Designing an antibody against a DUF1801 protein

A glutamate on a helix, flanked by leucine and valine, marks the middle of this site on a DUF1801 domain-containing protein from Bacteroidota. The binder is an antibody Fv, numbered sequentially along each chain. Every structure and outcome here is computed, and none rests on a binding measurement.

Target: MNEALTGFYFQKTEPQQSCLLALRDIILNCHNSIEETLNYGMPLFTYKGKRLCYLWVDKKTQWPYILIVDGDKISHHALQTGNRARMKILPVDPNTDIQIEIIEEIMELAVSYKK

Starting design: VH: DVQLQESGPSLVKPSQTLSLTCSVTGDDFESKIWSWIRKFPGNRLEYMGYVAVSGRARYNPSLKSRISITRDTSKNQYYLDLNSVTTEDTATYYCANYDLTYWGQGTLVTVSA VL: DIVLTQSPATLSVTPGNSVSLSCRASQSISDGLHWYQQKSHESPRLLIKAASTRMSGIPSRFSGSGSGTDFTLSINSVETEDFGMYFCQQDYYSPFTFGGGTKLEIK

Computed backbone of the complex, before any changes:
Amino acid sequence: MNEALTGFYFQKTEPQQSCLLALRDIILNCHNSIEETLNYGMPLFTYKGKRLCYLWVDKKTQWPYILIVDGDKISHHALQTGNRARMKILPVDPNTDIQIEIIEEIMELAVSYKK
Amino acid sequence: DVQLQESGPSLVKPSQTLSLTCSVTGDDFESKIWSWIRKFPGNRLEYMGYVAVSGRARYNPSLKSRISITRDTSKNQYYLDLNSVTTEDTATYYCANYDLTYWGQGTLVTVSA
Amino acid sequence: DIVLTQSPATLSVTPGNSVSLSCRASQSISDGLHWYQQKSHESPRLLIKAASTRMSGIPSRFSGSGSGTDFTLSINSVETEDFGMYFCQQDYYSPFTFGGGTKLEIK
């Protein structure tokens, strides 16, 4: 983890910090070719150089969320569109157990649409 | 351009394992999700499950104790194993991509004593 | 599991007439509903994706509409090659499910 990414994750307070770090690990473990960088102040995850998703925190709810770049291509009940034209979000309650299987399903779909 | 082809036995005895192979050409096999679907007599379709880009499989809960879907990226093949079959597993089995836009031709598997 | 109920089970039509096929979901699936045609001894063919998006190569006489729970496949001026089975399928919830099908047959 580079210095800029360390700054993002470890400046968060609990329970956000532990949740974001767990989400990071789940996303990176979905495929060996997933890489992490910082873009626009957010962790960005790529598959073979193509953007998959970002991690961020919703200012109103204070919940972490995964922002799926190709959200418009994915049909899944856990994804929310809101006012976005293409991207969708997967909100994550930092005070409950992470639903790993749902995250894995969505990330596997996101990877499959990259070509 | 994408082609899928099922292969395997057409007759399986009850209590045995039904094993099928799907061979894929014309796509980047490793970077896609690959599915198995079956159609029972009487035109009922059932989505059985898929193998994901990571190699992890996801299964219809109705089958999860009996089903295994695996892949071999070096051969551009993925596989279905369905354990402990009964006559109720008699169906036409299809392989397909995740979006169900490309289908194999289908193979009829009969489970009979 | 999401139950998709297709009606009618059989639809007899004279070529040149128009028809509508219904698919109703047991709960909202947004636009996660897809339509397939399957002719005798053939594999299913995707006609309409995401309720209303016609696939490349599908004749313009096919159209889809609806969202949430009620979906319709319309065939304007049925041609002889259109006879066969039609299925709806949802991918909004796991496991994916199919409707029971509508048989479109010549009157």

The heavy chain faces the target's helix around Glu108, while light CDR3 meets the target's Ser75–His77 loop. Each step tests a mutation against the current lead, initially the starting design.

Step 1. Problem: What does phenylalanine in place of heavy Tyr98 do? Solution: Predicted affinity is lower. The CDR3 tyrosine rests against the target's Leu109. Phenylalanine lacks only the hydroxyl, yet the variant cannot be placed reliably, leaving the cause open.

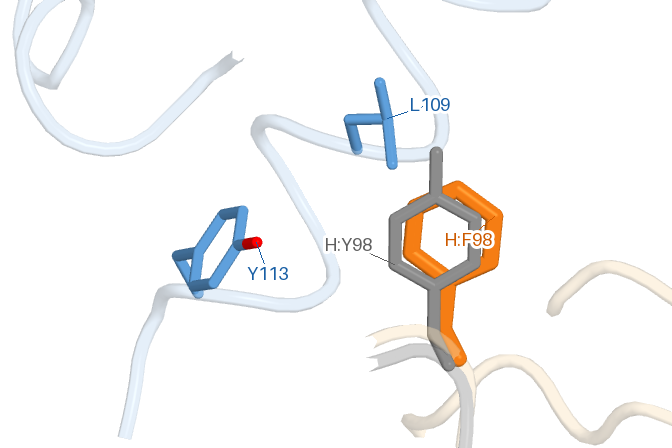
Phenylalanine in place of heavy Tyr98, overlaid on the earlier pose near target Leu109 and Tyr113, with the old side chain gray, the new orange and the target blue. In every panel, a dashed line is a polar contact in that particular model; a bond that most other predictions lack is treated as absent in the text.

Step 2. Problem: How does asparagine fare in place of heavy Ile33? Solution: Predicted affinity holds about level. The CDR1 isoleucine lies against the target's Leu109 and Ser112, which the more polar asparagine only grazes. Heavy Val53 and Ser54 gain packing against target Glu108, perhaps compensating.

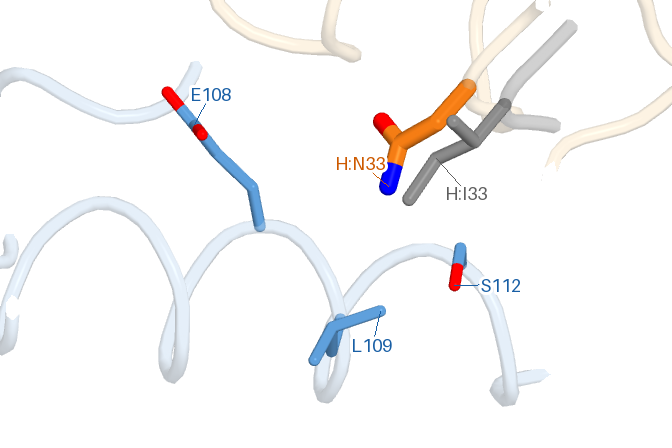
Asparagine in place of heavy Ile33, with target Glu108, Leu109 and Ser112.

Step 3. Problem: What follows from glutamate in place of heavy Tyr50? Solution: The predicted loss is large. This CDR2 tyrosine brushes the target's Glu105 and Glu108. The variant has no dependable pose, but repulsion between neighboring negative charges is a plausible cause.

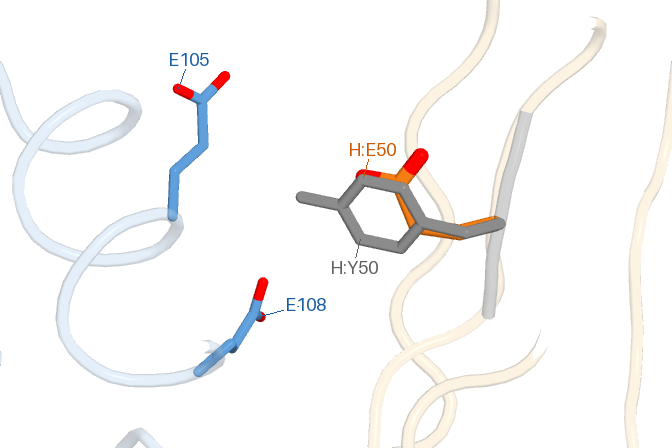
Glutamate in place of heavy Tyr50, overlaid on the earlier pose near target Glu105 and Glu108.

Step 4. Problem: What about valine in place of heavy Asp28? Solution: Predicted affinity hardly moves. Neither side chain makes lasting contact with the target from this CDR1 position, so the lost charge seems unimportant.

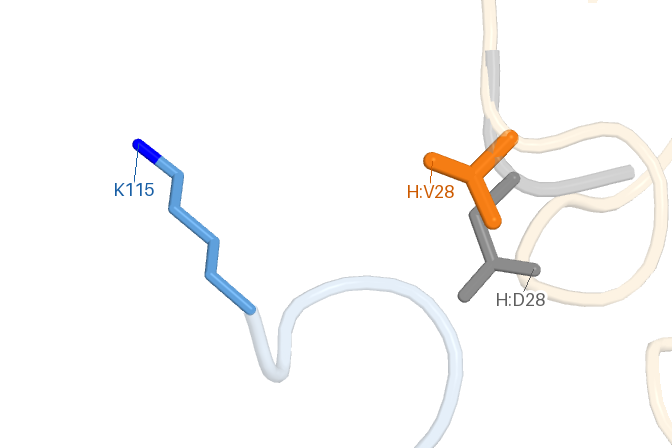
Valine in place of heavy Asp28, with target Lys115.

Step 5. Problem: What happens with phenylalanine in place of heavy Arg56? Solution: The result is a predicted loss. The CDR2 arginine forms a salt bridge with the target's Glu104. An uncharged ring cannot do that, which may explain the drop, though the variant's placement is uncertain.

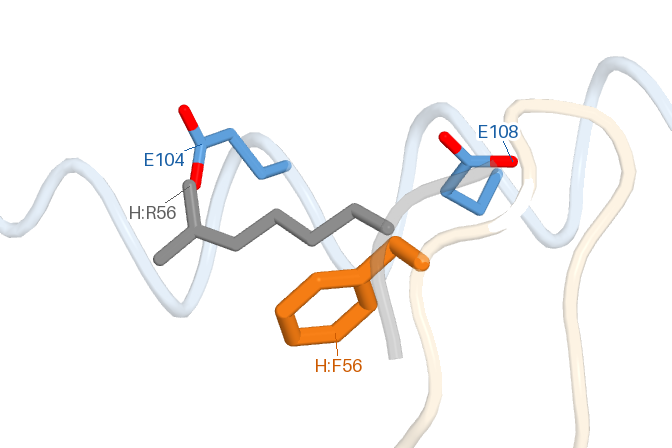
Phenylalanine in place of heavy Arg56, with target Glu104 and Glu108.

Step 6. Problem: How does tyrosine do in place of heavy Asp28? Solution: Predicted affinity is about the same. Even this long side chain finds no steady partner on the target. Heavy Arg58 adds packing against target Glu108, with no evident benefit.

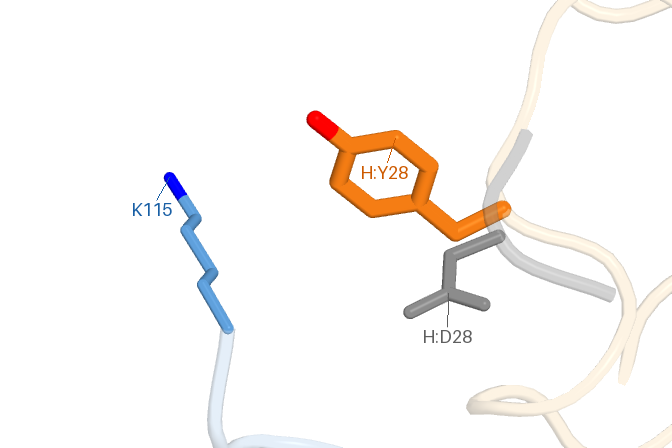
Tyrosine in place of heavy Asp28, with target Lys115.

Step 7. Problem: What comes of phenylalanine in place of light Tyr93? Solution: There is no clear change in predicted affinity. Both rings lie against the target's His77, so the hydroxyl appears dispensable at this CDR3 position.

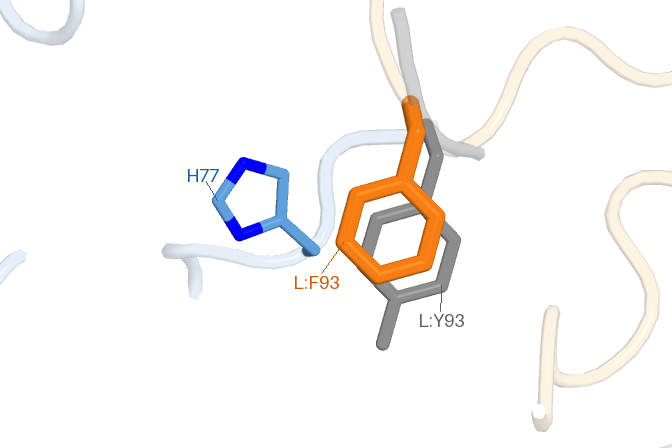
Phenylalanine in place of light Tyr93, with target His77.

Step 8. Problem: What does glutamine in place of light Tyr92 do? Solution: Predicted affinity stays roughly even. Glutamine trades the ring's packing on the target's His76 and His77 for a hydrogen bond to Ser75, keeping the backbone-to-backbone bond with His77. Other contacts shift, perhaps canceling out: light Ser94 gains a hydrogen bond to target Glu105, for example, while heavy Asp99 loses its bond to target Tyr113.

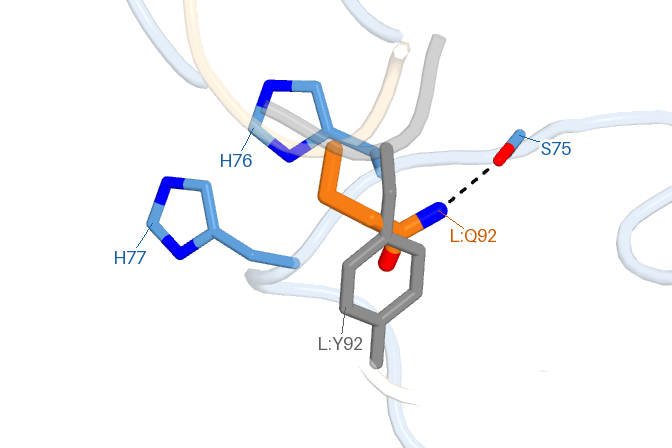
Glutamine in place of light Tyr92, with target Ser75, His76 and His77.

Step 9. Problem: How does methionine fare in place of heavy Tyr98? Solution: It brings a predicted loss. The flexible chain only skims the target's Glu105 and Leu109, and heavy Asp99 loses its hydrogen bond to target Tyr113. Looser packing may be responsible.

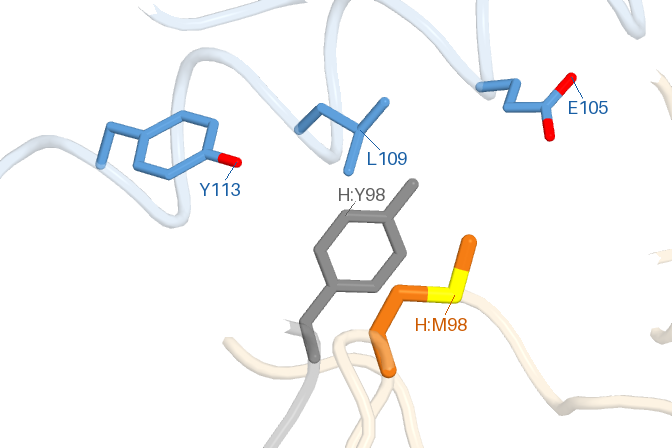
Methionine in place of heavy Tyr98, with target Glu105, Leu109 and Tyr113.

Step 10. Problem: And valine in place of heavy Tyr98? Solution: Predicted affinity is essentially unchanged. Valine keeps the packing on the target's Leu109. Heavy Asp99 again loses its bond to target Tyr113, but heavy Lys32 gains one to the backbone of target Lys114. Fit against Leu109 may matter more than having a ring, although the phenylalanine result remains unexplained.

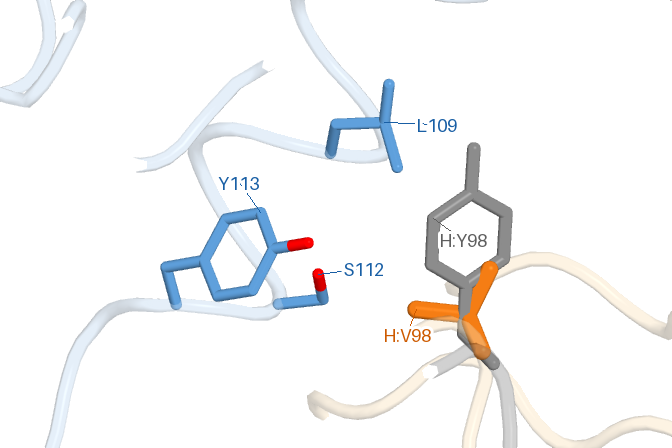
Valine in place of heavy Tyr98, with target Leu109, Ser112 and Tyr113.

Step 11. Problem: What follows from asparagine in place of light Tyr93? Solution: Predicted affinity is lower, and the modelled complex is uncertain. Since tyrosine and phenylalanine both serve, the target's His77 probably favors a broad ring that a small amide cannot imitate.

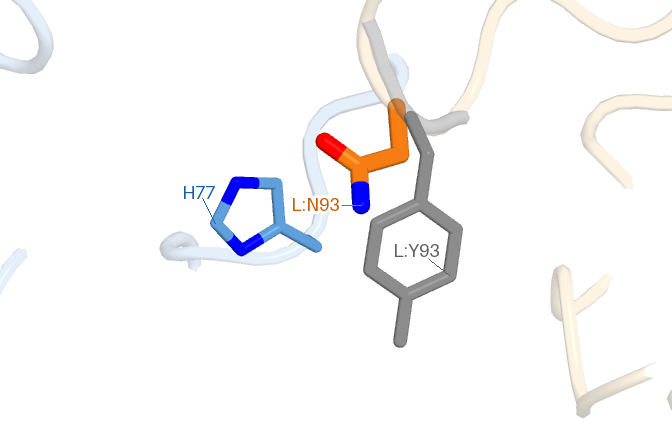
Asparagine in place of light Tyr93, with target His77.

Step 12. Problem: What happens with asparagine in place of light Asp91? Solution: Predicted affinity is higher, and this variant becomes the current lead. Both residues hydrogen-bond from CDR3 to the target's Ser75, so the contacts do not explain the gain. A neutral amide may be easier to bury near an acidic surface.

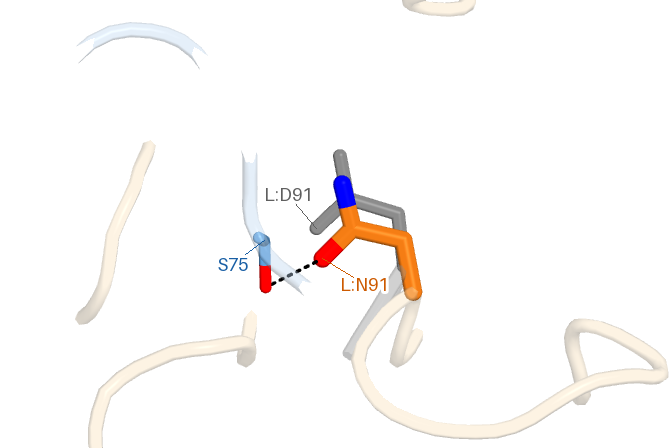
Asparagine in place of light Asp91, with target Ser75.

Step 13. Problem: What about isoleucine in place of heavy Ala52? Solution: Predicted affinity is far lower. The small CDR2 alanine sits against the target's Glu108. No trustworthy pose emerges for isoleucine, whose branched, nonpolar bulk may crowd the glutamate.

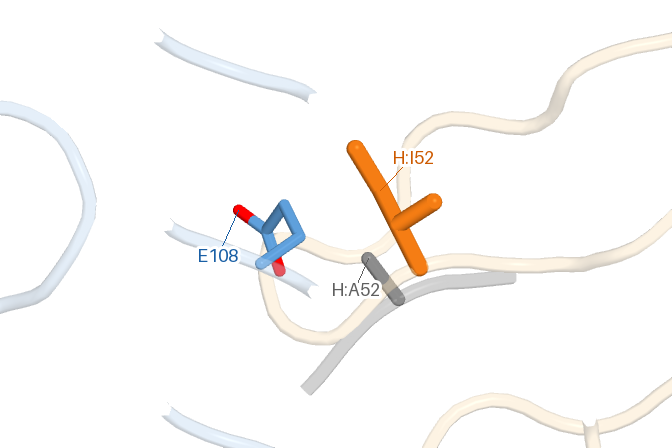
Isoleucine in place of heavy Ala52, with target Glu108.

Step 14. Problem: How does phenylalanine do in place of heavy Tyr50? Solution: A predicted loss follows. In the current lead, the tyrosine hydrogen-bonds to the target's Glu108, whereas phenylalanine makes no lasting contact. Together with step 3, this suggests the position needs an uncharged hydrogen-bond donor.

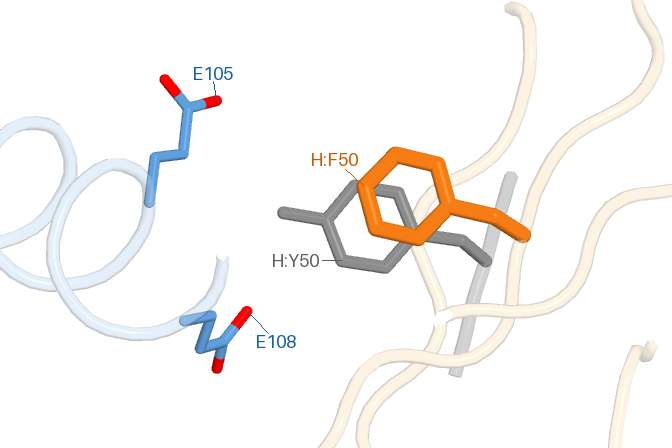
Phenylalanine in place of heavy Tyr50, with target Glu105 and Glu108.

Step 15. Problem: What comes of serine in place of heavy Ala52? Solution: It gives a predicted gain and joins light Asn91 in the current lead. Serine adds a hydrogen bond to the target's Glu108 where alanine offers only packing, and it is probably small enough to avoid crowding. Heavy Val53 also settles against Glu108, and heavy Arg58 gains a salt bridge to target Glu105.

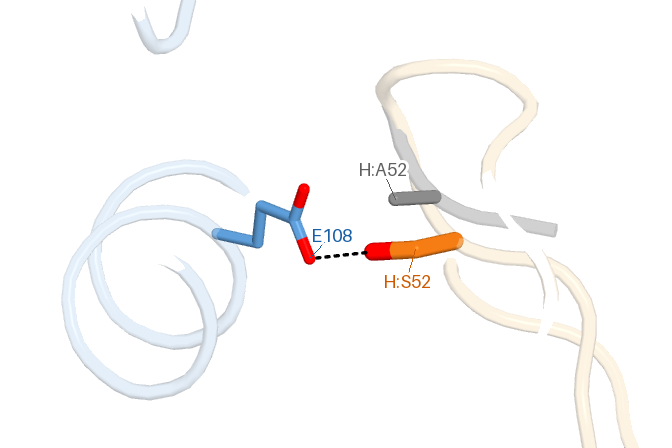
Serine in place of heavy Ala52, with target Glu108.

Step 16. Problem: What does tryptophan in place of heavy Ser54 do? Solution: Predicted affinity is far higher, and the mutation is kept. The CDR2 serine hydrogen-bonds to the target's Glu108. Tryptophan instead nestles against target Cys30, His31, Tyr47, Glu108 and Val111, and hydrogen-bonds to Tyr47. Filling this partly hydrophobic patch apparently outweighs losing both the serine's bond and the bridge from heavy Arg58 to target Glu105.

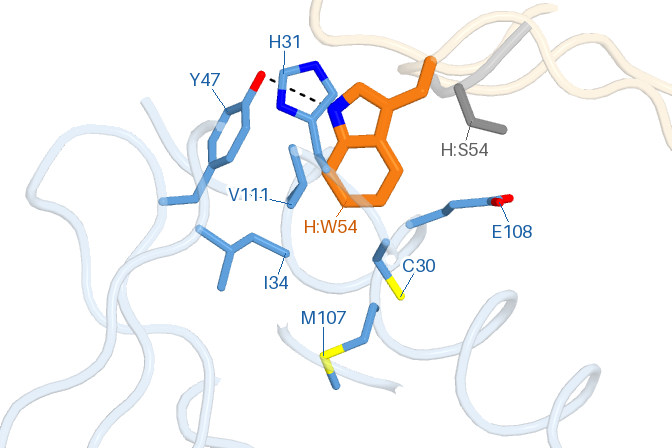
Tryptophan in place of heavy Ser54, with target residues including Cys30, His31, Tyr47, Glu108 and Val111.

The best design carries light Asn91, heavy Ser52 and heavy Trp54. Its predicted affinity is far higher than the starting design's, and its interface is modelled with confidence.

Final design: VH: DVQLQESGPSLVKPSQTLSLTCSVTGDDFESKIWSWIRKFPGNRLEYMGYVSVWGRARYNPSLKSRISITRDTSKNQYYLDLNSVTTEDTATYYCANYDLTYWGQGTLVTVSA VL: DIVLTQSPATLSVTPGNSVSLSCRASQSISDGLHWYQQKSHESPRLLIKAASTRMSGIPSRFSGSGSGTDFTLSINSVETEDFGMYFCQQNYYSPFTFGGGTKLEIK

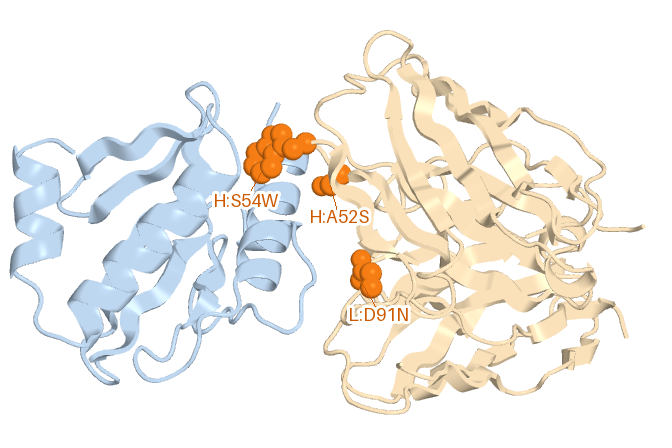
The final complex, with the target pale blue, the binder pale orange and the mutated side chains as orange spheres.

What does this target want from a binder? The predictions favor tryptophan at heavy 54, covering the patch around the target's Tyr47 and Val111. They favor hydroxyls near target Glu108, from a small serine at heavy 52 and a tyrosine at heavy 50, with heavy Arg56 and Arg58 pairing with the helix's glutamates. Tyrosine or valine at heavy 98 suits target Leu109. At the target's loop, they favor a neutral amide at light 91 for Ser75 and an aromatic ring at light 93 for His77. Heavy 28, heavy 33 and light 92 tolerate the replacements tried.

The predictions disfavor adding negative charge or removing the hydroxyl at heavy 50, branched nonpolar bulk at heavy 52, an uncharged ring at heavy 56, phenylalanine or methionine at heavy 98, and a small amide at light 93.